Designing a minibinder against gluconokinase

The target is gluconokinase from a Xanthomonadales bacterium, and the binder is a helical protein of 68 residues. Every structure and outcome described here is computed rather than measured.

Target sequence: MNGLAARAHDDAPVIVVMGVSGCGKSTLAKWLAVHFGLTLIEADDHHSAANRAHMAAGLALTDAMREPFVRSLCRAIGSERGGCVVAFSALRRTHRQRLRALGRPLLFLHLDIDRSRAEQQLRARRGHFMPASLVNSQFDALESADGEPDVQILPVDASASELARRAILRIEPFLQQRFDALGGAAP

Starting design: MDREMPEMFRAAQRRNVPRHDIEEEDRAVLLRLLEELERALAAGDEEASERLVEELMGRWLRIRAARR

Predicted structure:
């Protein structure tokens, strides 16, 4: 048992790395999880086999097809006691609101990438293919986070290492606020 | 990967590995790899530093996933 695990479950932070396919969510989420000592949750692991096959065929999921996936993901985040980094597209405002409803300290990092760079990064995955219709549907599904104070934009315009450094700088004050609040409330 | 990132990674893992509830055999492997990374950084061996960061990251993530 480590000394930091004694904090209340409701105070354990959730950091969501969000954005369209091709923006680098999983890579950045791994760096952050290791850097901060947090559990990594990959949202794509919560899709059914049917949903995975549908997406592998280049077809966008409907809202009805997403619902069991969002429910499973929220359950996993809600049961995580020590805080987590979540790699999750989170393109819809309703999905972002579902995560907020868990009541945990929450920060979204939106990896903001343009279409051509997303397509380029997906094609660079040797033999990997994503049809233009699926890429377009992701950008079409992306609902602006304007006015959402827990969403910070991180432009994808640099190396993975530099993006990780920038993300760490955004996350440190958020985590420090949690430690400050906890340290000031001695029983 | 610029040279500051492996050093930041090493510092974070030195802080995190002893603090987490992981099996002693796994912790020993991680600490040994951290010693190797420290030596590679001191030697300015960028290729070894990058390789060790990738190995440490992969092992850490697998160990944490197995505990869930």

The starting design rests its first and third helices against a target helix carrying Lys30, Trp31, Val34 and His35. Binder Met5, Phe9, Val53, Met57, Trp60 and Leu61 form a hydrophobic face over this helix. The binder's N-terminal end reaches a second target helix around Ser161 and Arg165, while its Asn16, His20, Arg64 and Arg68 make hydrogen bonds along the target stretch from Val34 to Leu40. Each mutant is compared with the parent sequence, meaning the best design so far.

1. Met1 to Val and Gln13 to Met. Binder Met1, in the N-terminal loop, lies against target Trp31 and Ser161, and Gln13, in the first helix, touches target Val34. The predicted binding outlook is strongly positive, and this mutant becomes the parent sequence. Val1 has no steady contact, while Met13 stays on target Val34, plausibly a better match for that nonpolar side chain. Binder Asp2 trades its salt bridge with target Arg165, and an unfavorable approach to Glu162, for a hydrogen bond to Ser161. Neither edit can be credited alone.

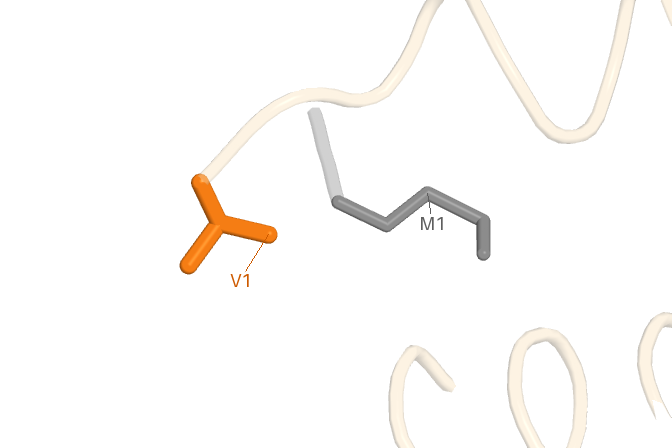
Met1 to Val, with the old binder laid onto the new pose; close-ups show old side chains gray, new ones orange and target residues blue, though none is near enough to draw here. Dashes in these pictures mark polar contacts in a single prediction; the description keeps to bonds found in a majority of the models.

2. Glu4 to Arg and Arg15 to His, both in the first helix. In the parent sequence, Glu4 forms a salt bridge with target Arg165, and Arg15 hydrogen-bonds to the backbone of target His35. The edits leave a weaker predicted binder and are dropped. Arg4 puts positive charge beside target Arg165, and the shorter His15 makes no lasting contact. Charge repulsion and lost reach are both plausible costs.

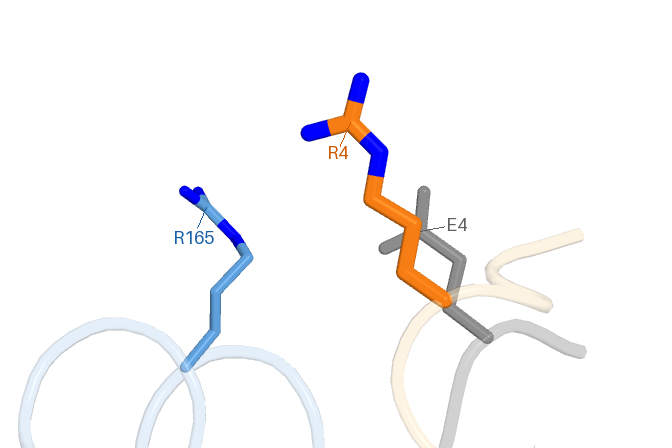
Glu4 to Arg, with target Arg165.

3. Asn16 to Thr and Leu61 to Tyr. Asn16, in the first helix, hydrogen-bonds to the backbone of target Val34, and Leu61, in the third, touches target Lys30 and Leu40. Introduced together, the edits are a large predicted setback and are discarded. Thr16 keeps the backbone bond. Tyr61 retains target Leu40 but leaves Lys30, reaching Glu42 and hydrogen-bonding to Asp45. The larger, more polar ring may fit poorly where leucine sat, though Thr16 could share the blame.

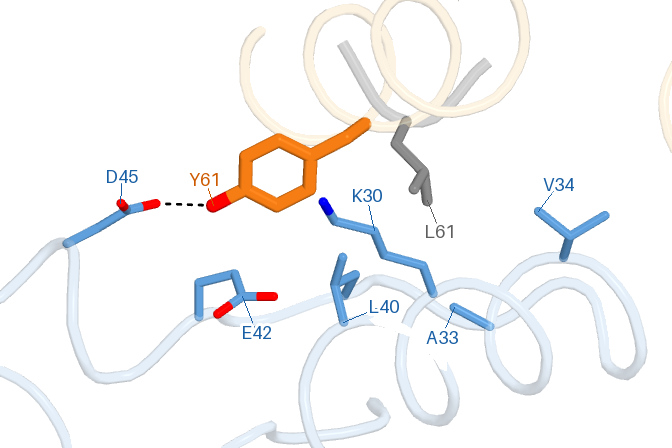
Leu61 to Tyr, with target Lys30, Ala33, Val34, Leu40, Glu42 and Asp45.

4. Ala12 to Tyr and Asn16 to Met. Ala12, in the first helix, sits against target Val34 and His35, one turn from Asn16 and its backbone bond. The binder is now expected to bind much less readily, so the parent sequence stands. The pose shifts: Tyr12 keeps only target Val34, Met16 loses contact, and binder Met13 and Arg15 lose their partners too. Tyrosine probably crowds a close approach between the helices, and methionine cannot replace the amide's hydrogen bond.

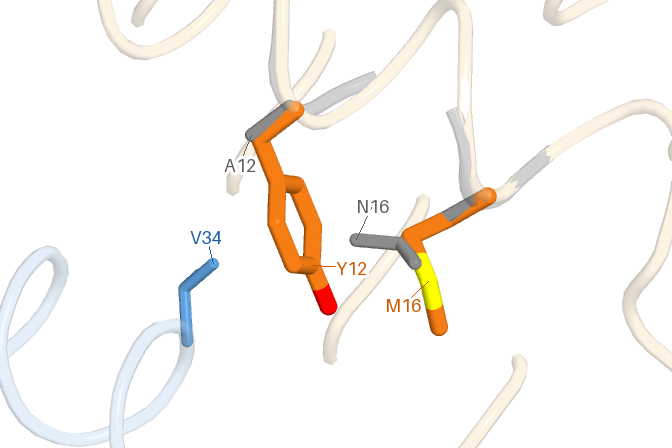
Ala12 to Tyr and Asn16 to Met, with target Val34 and the old binder laid onto the new pose.

5. Val1 to Met and His20 to Phe. Val1 has no regular partner, while His20, in the loop after the first helix, touches target Gly37 and hydrogen-bonds to its backbone. This mutant is predicted to keep roughly the same affinity and is not adopted. Met1 finds no partner either, and Phe20 lies against target Gly37 without the bond. That bond therefore seems dispensable, unless the edits offset each other.

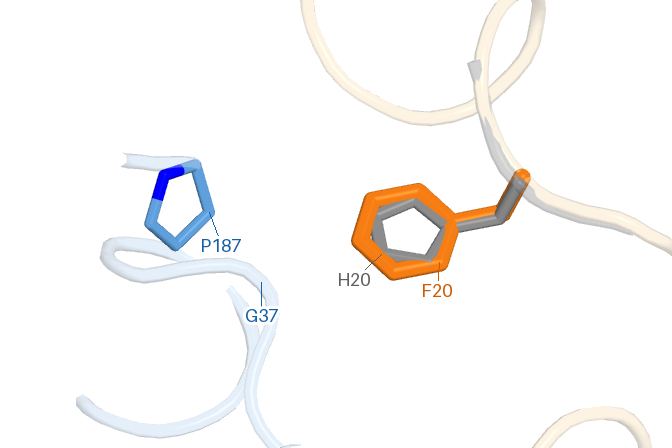
His20 to Phe, with target Gly37 and Pro187.

6. Asn16 to His and Asp21 to Arg. Asn16 bonds to the backbone of target Val34, whereas loop residue Asp21 has no steady target contact. The predicted binding outlook is neutral, and the parent sequence stays. His16 hydrogen-bonds to the backbone of target Val34, His35 and Gly37 and rests against Phe36 and Gly37, while Arg21 remains unengaged. Histidine appears to suit this helix end, but its extra contacts bring no evident gain.

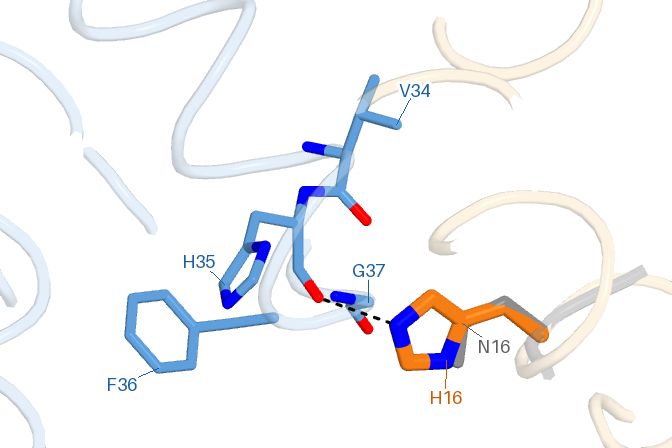
Asn16 to His, with target Val34, His35, Phe36 and Gly37.

7. Asn16 to His and Arg68 to Leu. Asn16 again starts from its bond to target Val34, and the C-terminal Arg68 touches target Thr39. The edits leave an about equally good binder by prediction and are not kept. His16 repeats its contacts from the previous mutant, and Leu68 still touches target Thr39, suggesting that this contact needs no charge.

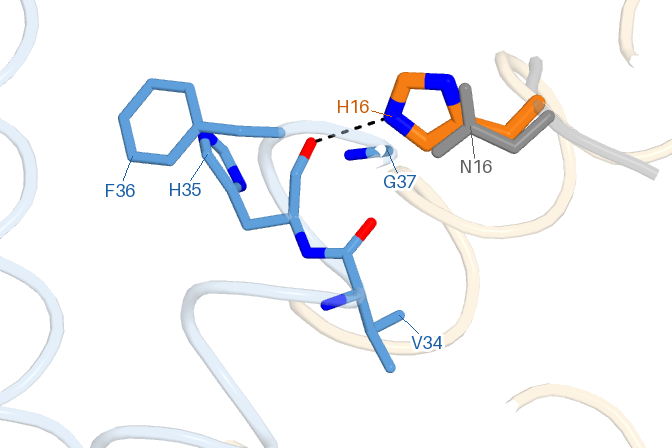
Asn16 to His, with target Val34 through Gly37.

8. Met5 to Ile and Arg15 to Glu. Met5, in the first helix, spans target Trp31, Ser161 and Ala164, and Arg15 bonds to the backbone of target His35. For modelled binding, the pair is a major setback and is rejected. Ile5 touches target Ala160 and Ser161 but loses Trp31, and Glu15 has no stable partner. Branched isoleucine probably lacks methionine's reach, and glutamate cannot donate a hydrogen bond to a backbone carbonyl.

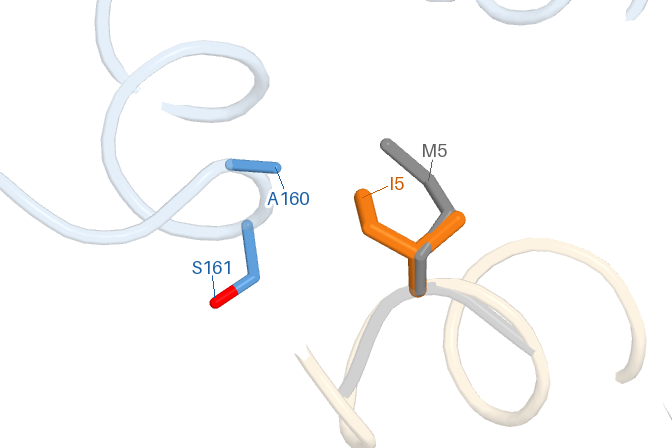
Met5 to Ile, with target Ala160 and Ser161 and the old binder laid onto the new pose.

9. Asn16 to Tyr and Arg64 to Leu. Asn16 holds the backbone of target Val34, while Arg64, late in the third helix, only grazes target Gly37, Leu38 and Thr39. The binder is now predicted to bind far less readily, and both edits are dropped. Tyr16 contacts target His35, Phe36 and Gly37, with backbone bonds to the first two. Leu64 loses contact, and binder His20 loses its bond to target Gly37. Tyrosine may be too bulky or leucine too short; the contacts do not settle which.

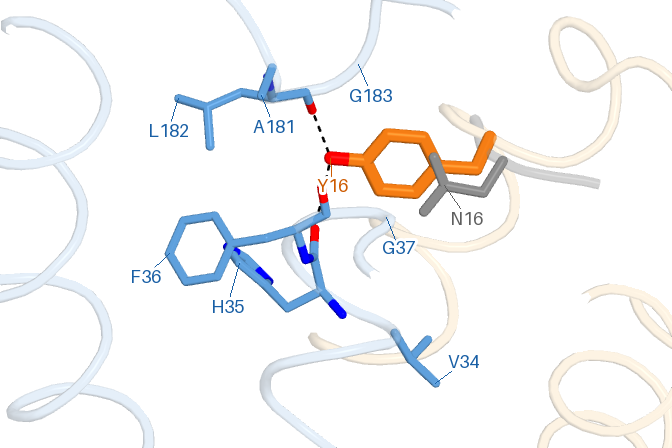
Asn16 to Tyr, with target Val34 through Gly37 and Ala181 through Gly183.

10. Gly58 to Pro and Arg64 to Met. Gly58, within the third helix, has no steady target contact, and Arg64 brushes target Gly37 through Thr39. This mutant is expected to gain affinity and becomes the parent sequence. Met64 settles against target Gly37 and Leu38, and binder Arg15 gains a hydrogen bond to target His35. A long, uncharged side chain plausibly suits this loop. Pro58 makes no contact, but proline disturbs helices, so it could contribute by altering the binder's shape.

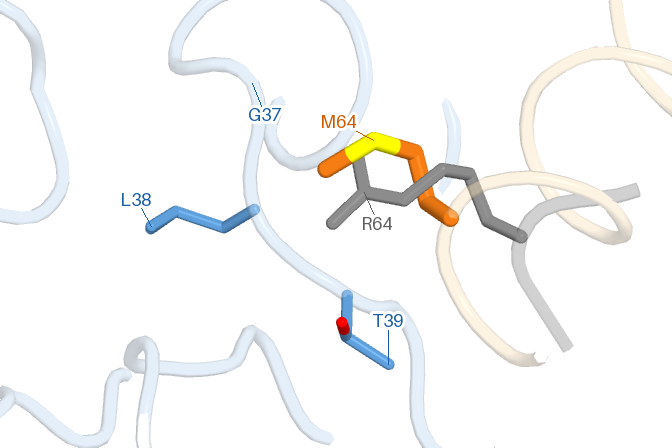
Arg64 to Met, with target Gly37, Leu38 and Thr39.

11. Met5 to Phe and Arg67 to Gly. Met5 now touches target Trp31, Ala160 and Ser161, and Arg67, in the C-terminal loop, skims target Gly37 and Thr39. The predicted binding outlook is strongly negative, so the parent sequence is retained. Phe5 keeps only target Trp31, and Gly67 touches nothing consistently. A rigid ring seems less able than methionine to span both target helices, although glycine may also loosen the tail.

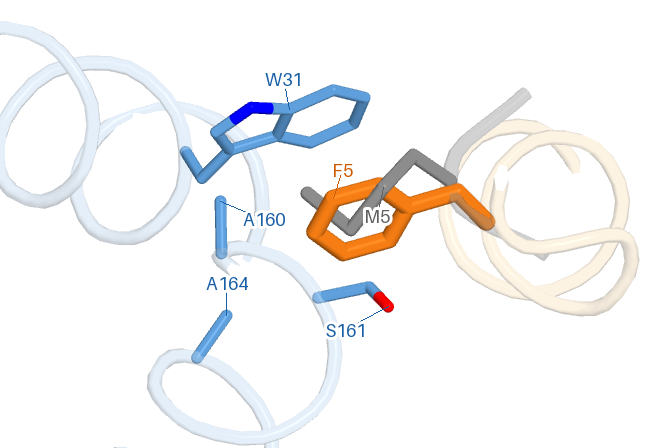
Met5 to Phe, with target Trp31, Ala160, Ser161 and Ala164.

12. Glu4 to Ala and Met64 to Leu. Glu4 hydrogen-bonds to target Ser161 and pairs with Arg165, while Met64 covers target Gly37 and Leu38. The edits leave a much weaker predicted binder and are discarded. Ala4 hardly reaches target Arg165. Leu64 keeps target Gly37 and makes a backbone hydrogen bond to Thr39, but loses Leu38. Both the missing salt bridge and the poorer packing could matter.

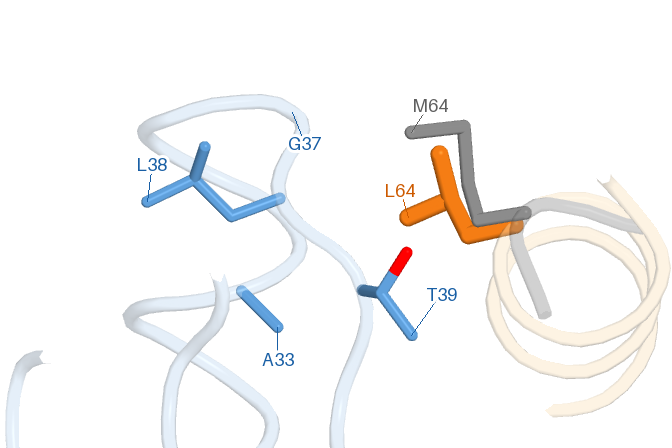
Met64 to Leu, with target Ala33, Gly37, Leu38 and Thr39.

13. Glu4 to Pro and Met64 to Leu. Again Glu4 starts bonded to target Ser161 and Arg165, and Met64 against target Gly37 and Leu38. Together the edits are a large setback for computed binding and are not kept. Pro4 has no lasting contact, and Leu64 only brushes the target. Like the previous mutant, this one lacks both the carboxylate and methionine's reach, so their effects remain entangled.

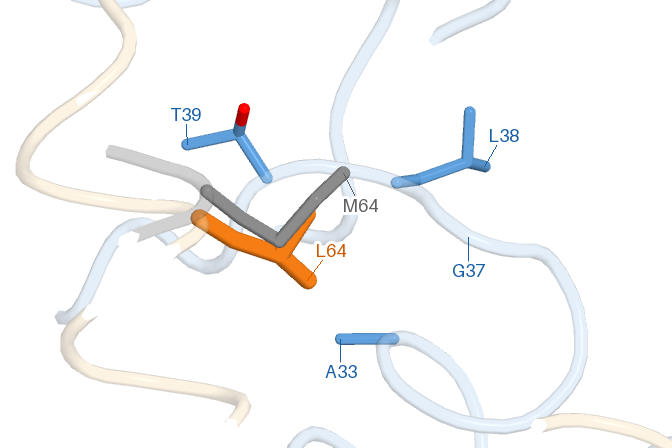
Met64 to Leu, with target Ala33 and Gly37 through Thr39.

14. Val1 to Met and Asn16 to His. Val1 is unengaged, while Asn16 now bonds to the backbone of target Val34 and His35 and touches Gly37. The binder is predicted to bind more readily, and this mutant becomes the parent sequence. Met1 lies on target Trp31, and binder Asp2 gains a hydrogen bond to target Ser159. His16 bonds to the backbone of target His35 and Gly37 and adds contact with Phe36. Each edit appeared earlier in neutral mutants, so the gain may depend on their pairing or on the changed third helix.

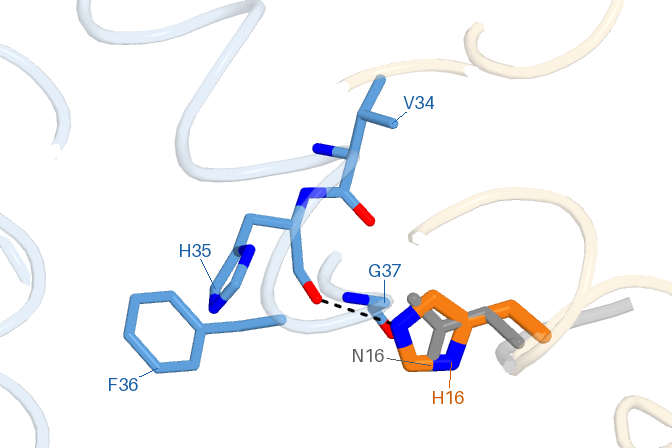
Asn16 to His, with target Val34, His35, Phe36 and Gly37.

15. Met1 to Gly and Met5 to Phe. Both methionines touch target Trp31, and Met5 also reaches target Ala160 and Ser161. This mutant is expected to lose much affinity, and the parent sequence stays. Gly1 gives up its contact, Phe5 keeps target Trp31 and Ser161 but loses Ala160, and binder Asp2 releases target Ser159. The N-terminal end probably sits less snugly, consistent with the earlier Phe5 mutant.

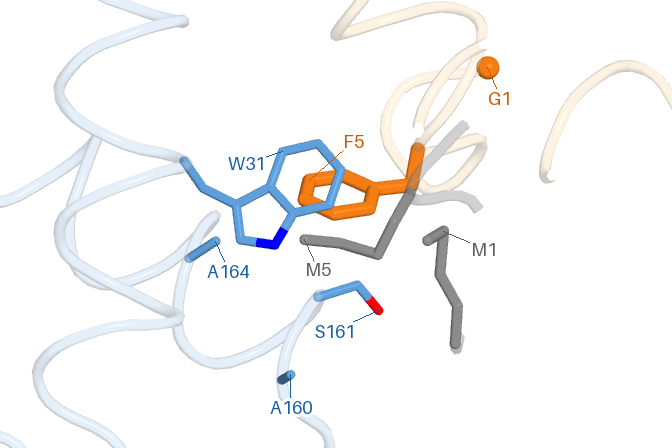
Met5 to Phe and Met1 to Gly, with target Trp31, Ala160, Ser161 and Ala164.

The best design is mutant 14, with a confidently modelled interface and far better predicted binding than the start. It carries Gln13 to Met, Asn16 to His, Gly58 to Pro and Arg64 to Met, with Met1 restored.

Final design: MDREMPEMFRAAMRRHVPRHDIEEEDRAVLLRLLEELERALAAGDEEASERLVEELMPRWLRIMAARR

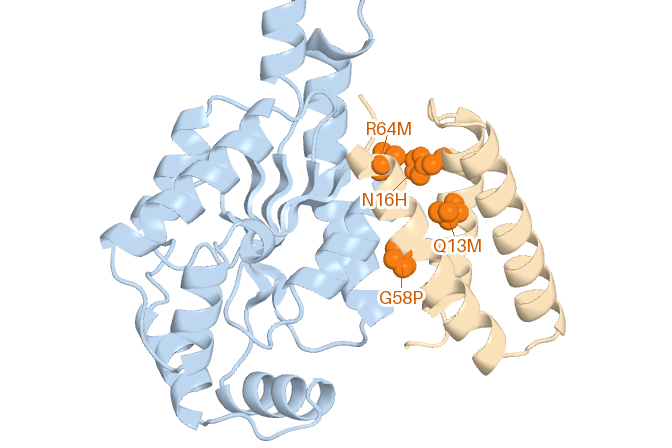
The final complex, with the target pale blue, the binder pale orange and side chains that differ from the start as orange spheres.

Because edits always come in pairs, preferences at single positions are inferences. The predictions favor hydrophobic cover over target Trp31 and Val34, supplied by binder Met1, Met5, Phe9, Val53, Met57 and Trp60, with a small Ala12 where the helices meet and Leu61 against target Lys30 and Leu40. Flexible methionine is favored at binder position 5, between the target helices, and at 64, beside target Leu38. Polar contacts flank this core: binder Glu4 opposite target Arg165, and binder Arg15 and His16 (or Asn16) along the target backbone around His35. The predictions disfavor designs that remove the acid at 4 or the arginine at 15, or that place Ile or Phe at 5, Tyr at 12 or 61, Thr, Met or Tyr at 16, or Leu at 64.